The target is a bacterial PilZ domain-containing protein, with this sequence: MGEMTQSLEISGVLVNENADSIPCKLVHVSEKGYLEIYTLDPVALGSRFQLVIQTPKIRTGLKVTSVRELGDSYHVEALPEESAMSIKAKIVEQKVRGFLK

We start from a minibinder of 93 residues: NSLFIELQRDFIRLQKLFAEIMKRFREEDDDDDDDDDDDRRKIEFLREAFLFLKEEYERIMESLENGETDEEELEEQAKPLRHIIRLLIKALQ

A model of the two together, with the target as the first chain:
């Protein structure tokens, strides 16, 4: 069990230029500036998407830099156009606001 | 300048509040404490939030001291950090 790295489970979608969407979960925001994302659908290395998350509200372009198949799912690393730390700050702020309620 | 001084003051206040809360939580072994998982999740969230804020605070202050990053750029990083710190202080008072 143990304390793993600060894992997230934030639902969103990856939208390509053809408006096709792929459900995803944002699971980590790396200190190196990339996002770690899980999908159930295959994602091509080097492809570009718009990441759309409703809560907290995030919309940013991504470029896929790594894809790893994990049985029936895919672990994706991608570089966001919005700063990864800005994205993490939005996530932390949303959690703090929920904590206040 | 004054933004960084205010950030430091707010972080120290948060650090003090966090330490007090963690001490009370570590007064574990409440005989009848069948606390639901909700309290445990809140403490885990608080720890994660504090560690994120601490790491970002330390990075900003080290960069400021070393002069490696433009001060205006550090100000733009410090503003949202301070905002979150102040929200958390309010929640913990």

All the structures and outcomes here are computed predictions, and none has been measured in an experiment.

Our first mutant makes two edits in the binder's second helix, Lys42Met and Phe52Leu. We cannot say what the old residues touch, because the starting design has no reliable placement on the target. The result is a predicted loss. The mutant cannot be placed either, so contacts offer no explanation, and neither edit can be blamed alone. The starting design remains the reference, meaning the best design so far, on which each mutant is built and against which it is judged.

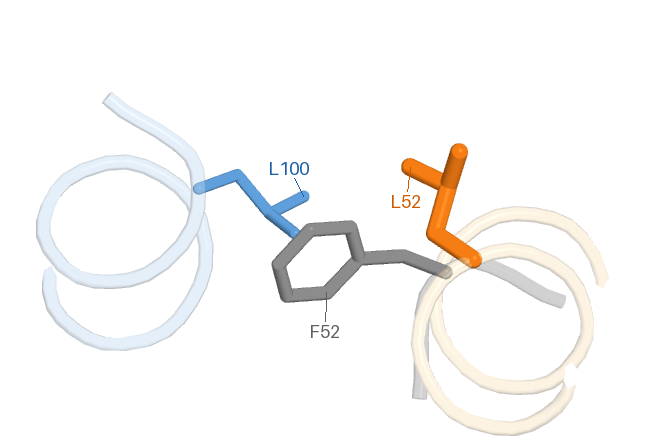
Phe52Leu and target Leu100, with the old binder overlaid on the new pose, the old side chain in gray, the new one in orange and the target in blue. Dashes in these pictures mark polar contacts in a single prediction; the discussion ignores those that don't recur across predictions.

Next comes Leu87Phe, in the third helix, where the old residue again has no partners we can assign. The modelled interaction gets much stronger, and this mutant becomes the reference. The binder now has a defined position, with Phe87 lying against Glu93, Val96 and Arg97 on a target helix. The broad ring probably covers the valine and the nonpolar stems of its charged neighbours better than leucine can.

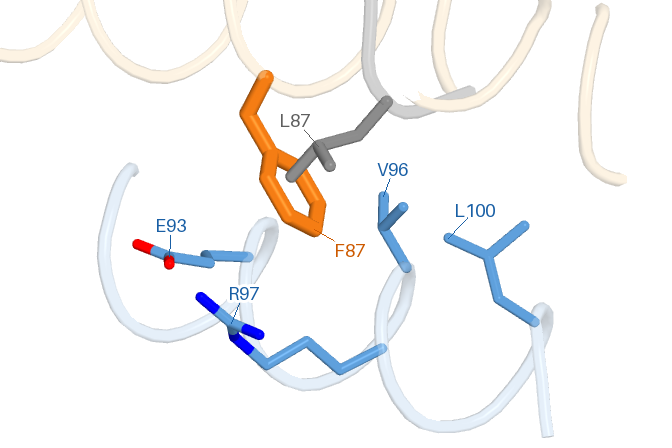
Leu87Phe beside target Glu93, Val96, Arg97 and Leu100.

Lys42Leu replaces a second-helix lysine that rests against the target's Phe99. This edit is predicted to be very harmful, and we keep the lysine. The binder no longer settles into a credible position. Leucine is ordinarily a reasonable partner for an aromatic ring, so the contact alone does not explain the loss.

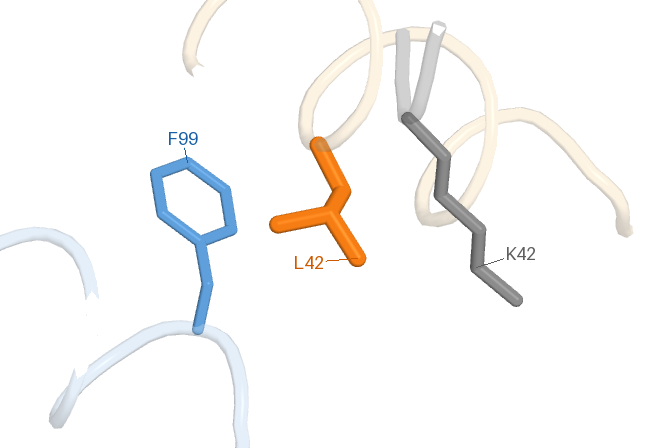
Lys42Leu with target Phe99.

In the third helix, Leu81Pro changes a residue that touches target Met85. We see a large predicted loss, and the reference stands. The arrangement of the complex becomes uncertain. Proline lacks the backbone hydrogen that a helix uses for bonding, so it may distort the helix as well as remove a hydrophobic contact.

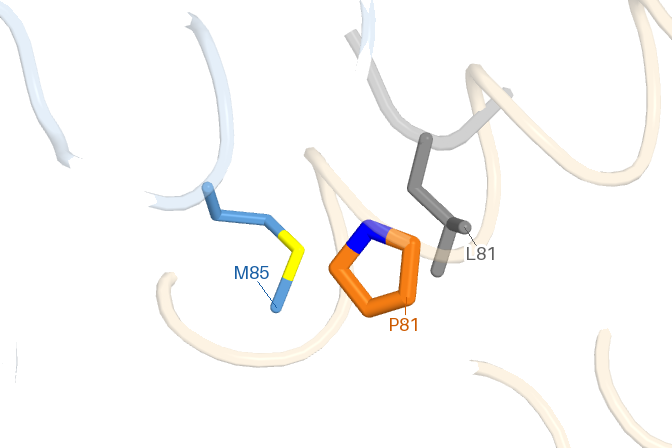
Leu81Pro with target Met85.

Farther along that helix, Ala91Arg puts a long, charged side chain where alanine meets the target's Leu100. It is expected to reduce affinity sharply, so alanine stays. No dependable binding geometry remains. Plausibly, a spot that suits a methyl group beside a leucine cannot accommodate arginine's bulk or charge.

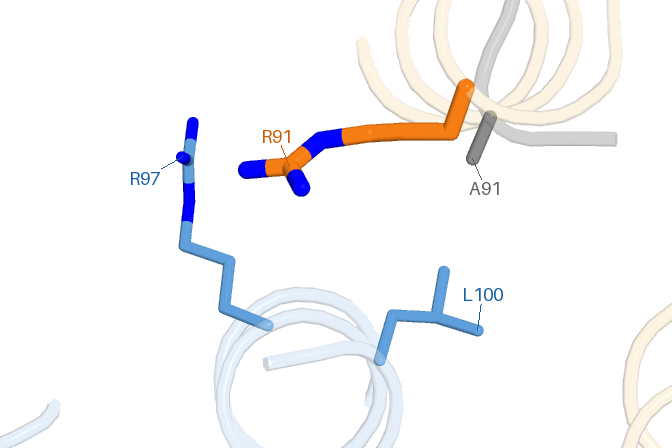
Ala91Arg near target Arg97 and Leu100.

Now consider Gln77Asp, earlier in the third helix, where glutamine contacts target Met85. This one is a predicted gain, and we carry it forward. Aspartate still touches Met85, while elsewhere the binder's Leu46 comes into contact with target Phe99. The benefit may come from a small shift in how the binder sits, since the local partner is unchanged.

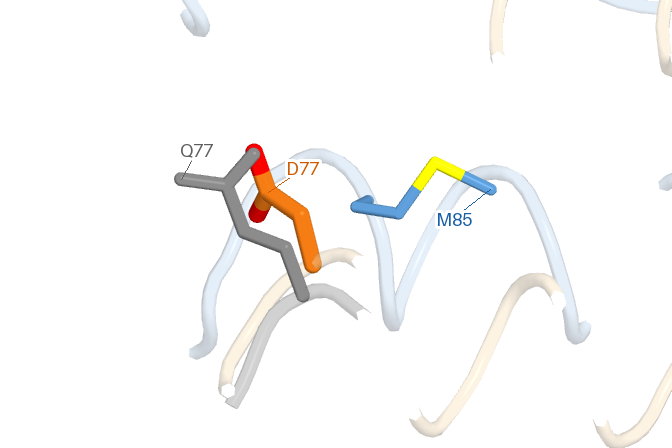
Gln77Asp beside target Met85.

Phe45His alters a second-helix ring that sits among the target's Met4, Lys95, Val96 and Phe99. The modelled interaction gets weaker, and we retain phenylalanine. Of those partners, histidine keeps only Phe99. A smaller, more polar ring seems less able to fill this mostly hydrophobic patch.

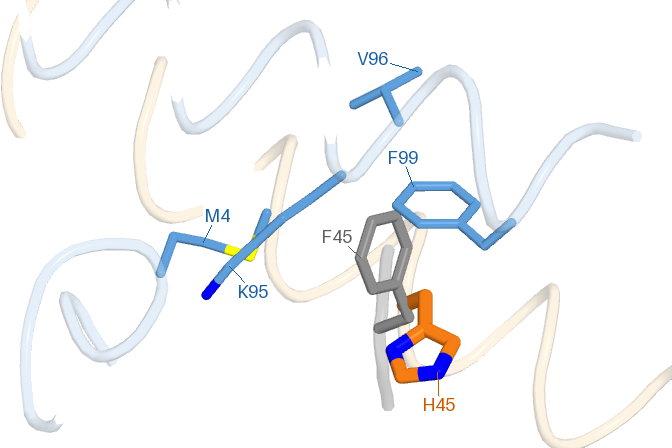
Phe45His with target Met4, Lys95, Val96 and Phe99.

On the same helix, Glu56Leu replaces a glutamate that leans on target Met85 and forms a salt bridge with target Lys88. The predicted loss is large, and the edit is dropped. With no trustworthy placement, we have no new contacts to inspect. Leucine could suit the methionine but cannot pair with the lysine's charge, which suggests that the salt bridge matters.

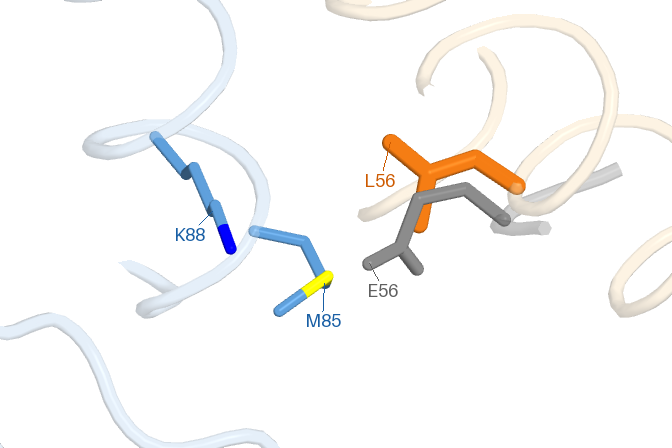
Glu56Leu near target Met85 and Lys88.

The next mutant combines Glu48Lys and Glu55Tyr, both in the second helix. Glu48 touches target Met4 and lies near the like charge of target Glu3, while Glu55 only grazes the target's Met1 and Gly2. Together the edits are expected to enhance affinity, and both enter the reference.

Lys48 keeps the Met4 contact and makes a salt bridge with Glu3. Tyr55 lies against Met1 and hydrogen-bonds to target Glu31, although the binder's Phe52 loses touch with target Thr5. Turning repulsion into attraction could help, and so could the new hydrogen bond, but we cannot divide the credit.

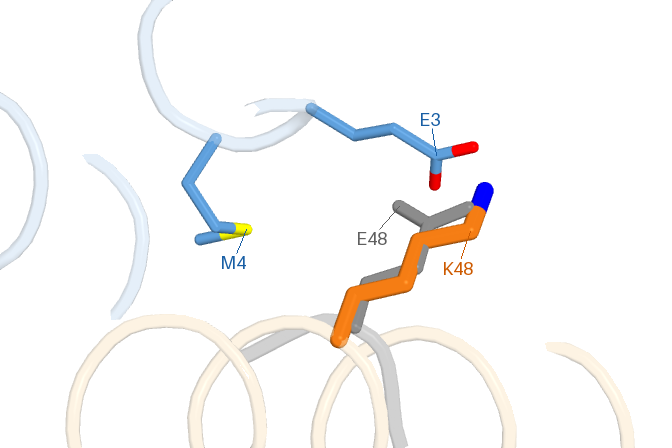
Glu48Lys with target Glu3 and Met4.

Tyr55Trp then enlarges the ring that we have just seen meeting target Met1 and bonding to Glu31. Predicted binding is essentially unchanged, so tyrosine stays. Tryptophan contacts both target residues without the hydrogen bond. Perhaps its larger surface compensates, or perhaps that bond contributes little.

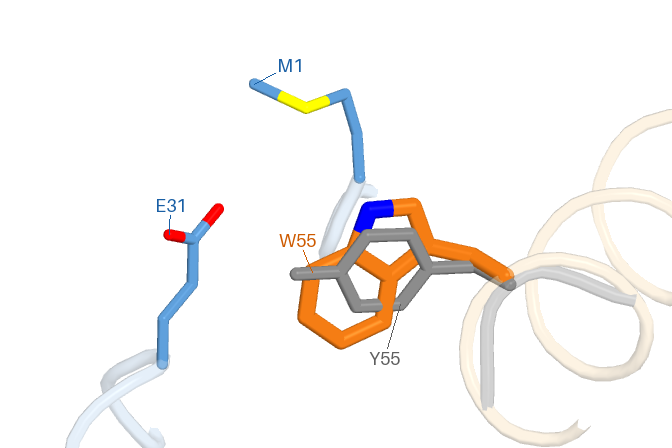
Tyr55Trp beside target Met1 and Glu31.

Back in the third helix, Phe87Ala puts a methyl group in place of the ring lying across target Glu93, Val96 and Arg97. The modelled interaction gets far weaker, and Phe87 is kept. Alanine has no persistent partner, and other contacts disappear too: binder Phe52 with target Met85, and binder Ile84 with target Glu93. Since both leucine and alanine fare much worse here, the ring probably anchors the wider interface.

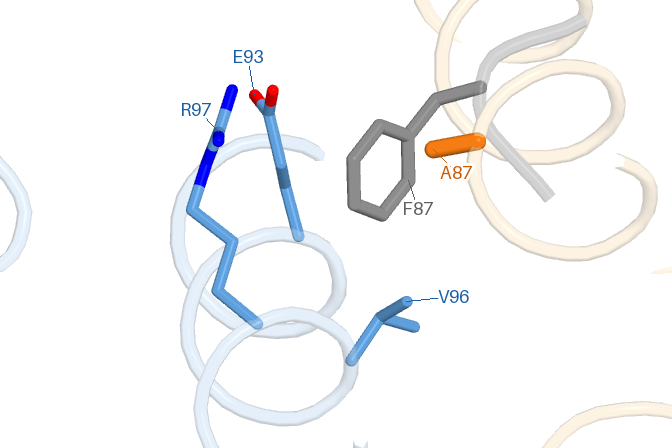
Phe87Ala with target Glu93, Val96 and Arg97.

One helical turn away, Ile84Leu reshapes a side chain that touches the target's Val92 and Glu93. The edit is predicted to be helpful, giving us a new reference. Leucine holds those contacts and also reaches target Ala89. The two residues are the same size, so the likely advantage is shape, with the branch farther from the backbone. Leucine's greater preference for helices may also contribute.

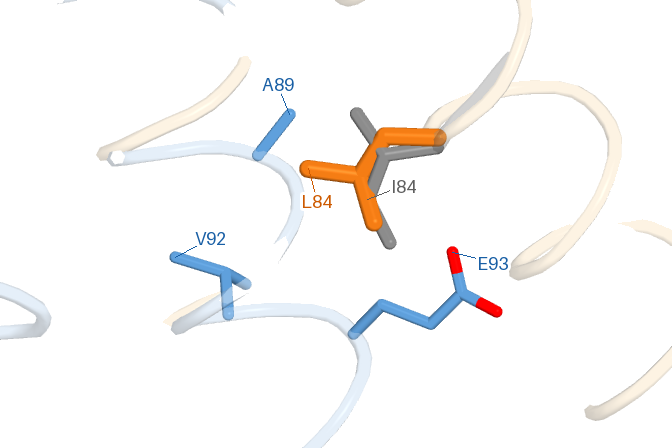
Ile84Leu beside target Ala89, Val92 and Glu93.

Arg59Lys exchanges positive residues in the second helix, where arginine just brushes target Met85. There is no appreciable predicted gain or loss, and the reference keeps arginine. Lysine forms a salt bridge with target Glu31 but also approaches target Lys88, so attraction and repulsion may roughly cancel.

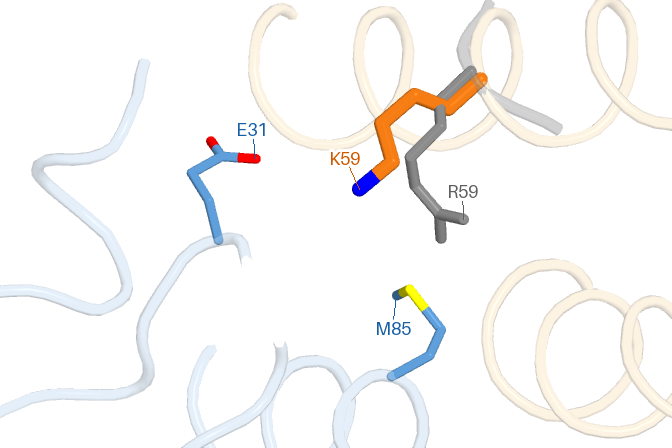
Arg59Lys near target Glu31 and Met85.

Another second-helix mutant pairs Asp39Glu with Lys42Leu. Asp39 has no lasting contact with the target, and Lys42 rests on target Phe99. The pair is predicted to be harmless, but brings no advantage and is not adopted. Glu39 finds no regular partner, while Leu42 maintains the contact with Phe99.

Recall that Lys42Leu alone gives a large predicted loss in an earlier reference. The edits adopted since then may make the interface more tolerant, or Asp39Glu may compensate. Either way, an edit's effect can depend on the sequence around it.

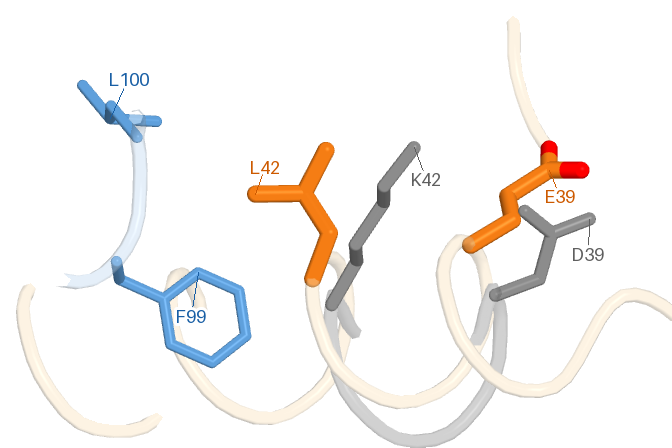
Lys42Leu and Asp39Glu with target Phe99 and Leu100.

With Leu84Phe, we place a ring at the third-helix position that meets target Ala89, Val92 and Glu93. Expected affinity falls steeply, so leucine remains. Phenylalanine keeps Val92 and Glu93 but loses Ala89. On the neighbouring helix, binder Phe52 parts from target Met4, and binder Tyr55 loses its hydrogen bond to target Glu31. The ring is probably too bulky here and nudges the binder out of position.

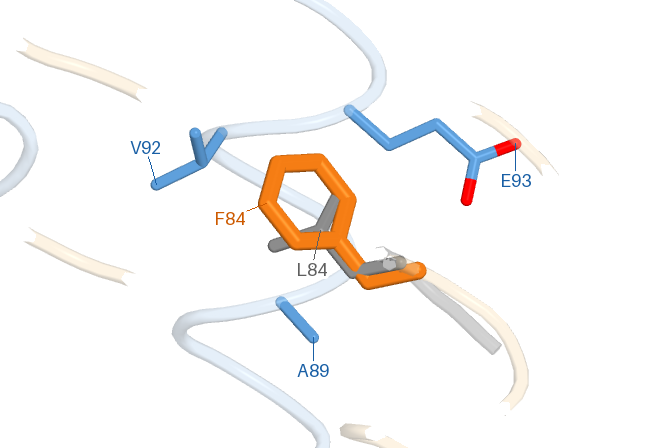
Leu84Phe with target Ala89, Val92 and Glu93.

Asp30Ala removes a charge from the first helix, at a residue with no consistent target partner. The modelled interaction is about as strong as before, and the reference is unchanged. Alanine does not engage the target either, presumably because this position lies away from the interface.

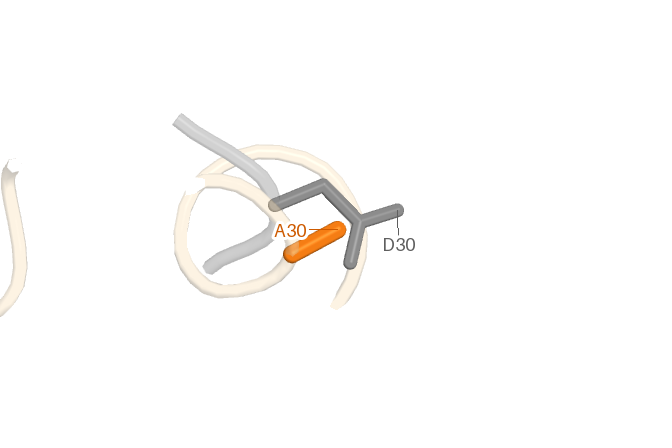
Asp30Ala, with no target residue near enough to be shown.

Arg47Gln removes a charge from the second helix, where the arginine makes no sustained contact with the target. This edit is predicted to be neutral, and we leave it out. Glutamine also lacks a stable partner, suggesting that this side chain has little part in recognition.

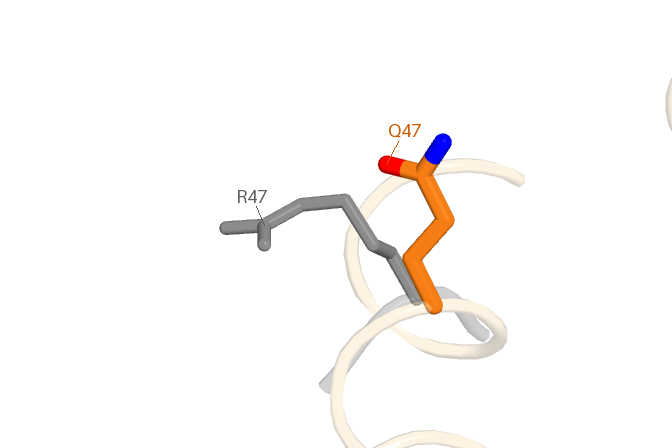
Arg47Gln, with no target residue within drawing range.

The best design overall therefore carries Glu48Lys, Glu55Tyr, Gln77Asp, Ile84Leu and Leu87Phe. It shows a large predicted gain over the start, and its interface is modelled with confidence.

Here is its sequence: NSLFIELQRDFIRLQKLFAEIMKRFREEDDDDDDDDDDDRRKIEFLRKAFLFLKYEYERIMESLENGETDEEELEEDAKPLRHLIRFLIKALQ

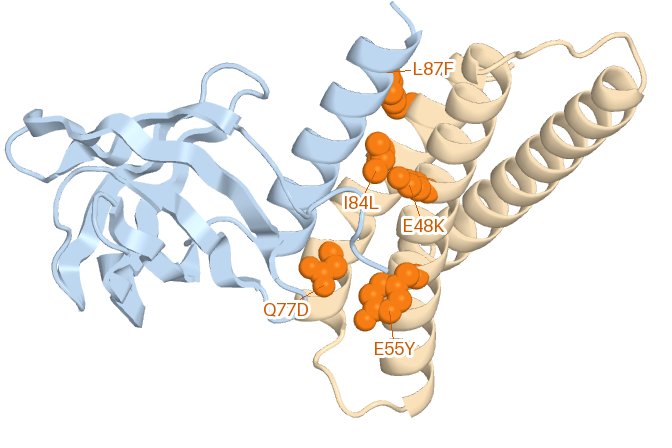
The whole final complex, with the target in pale blue, the binder in pale orange and the side chains that differ from the start as orange spheres.

So what does this target want from a binder? The predictions favor a closely fitted hydrophobic face, built from the second and third helices and laid along the target's helical stretch from Met85 to Leu100. On the third helix, that means an aromatic Phe87 against target Glu93, Val96 and Arg97, and a medium-sized Leu84 against Ala89, Val92 and Glu93. On the second, it means Phe45 among target Met4, Lys95, Val96 and Phe99. Binder Asp77 and Leu81 meet target Met85, with aspartate preferred to glutamine at 77. Binder Phe52, Pro80 and Leu88 extend the packing, though their separate contributions are untested.

Around that face, the predictions favor complementary polar groups, notably an acidic Glu56 opposite target Lys88. Lys48 and Tyr55 are favored as a pair, with tryptophan about as good at 55. In the final model, Lys48 touches target Glu3 and Met4, although the salt bridge is no longer seen. Tyr55 hydrogen-bonds to target Glu31, and binder His83 does the same with target Glu93.

The edits tried at binder positions 30, 47 and 59 make little difference, while leucine at 42 is tolerated only in some contexts. What the predictions advise against is giving up phenylalanine at 45 or 87, losing the charge at 56, putting proline into the helix at 81, and crowding the interface with a ring at 84 or an arginine in place of the small Ala91.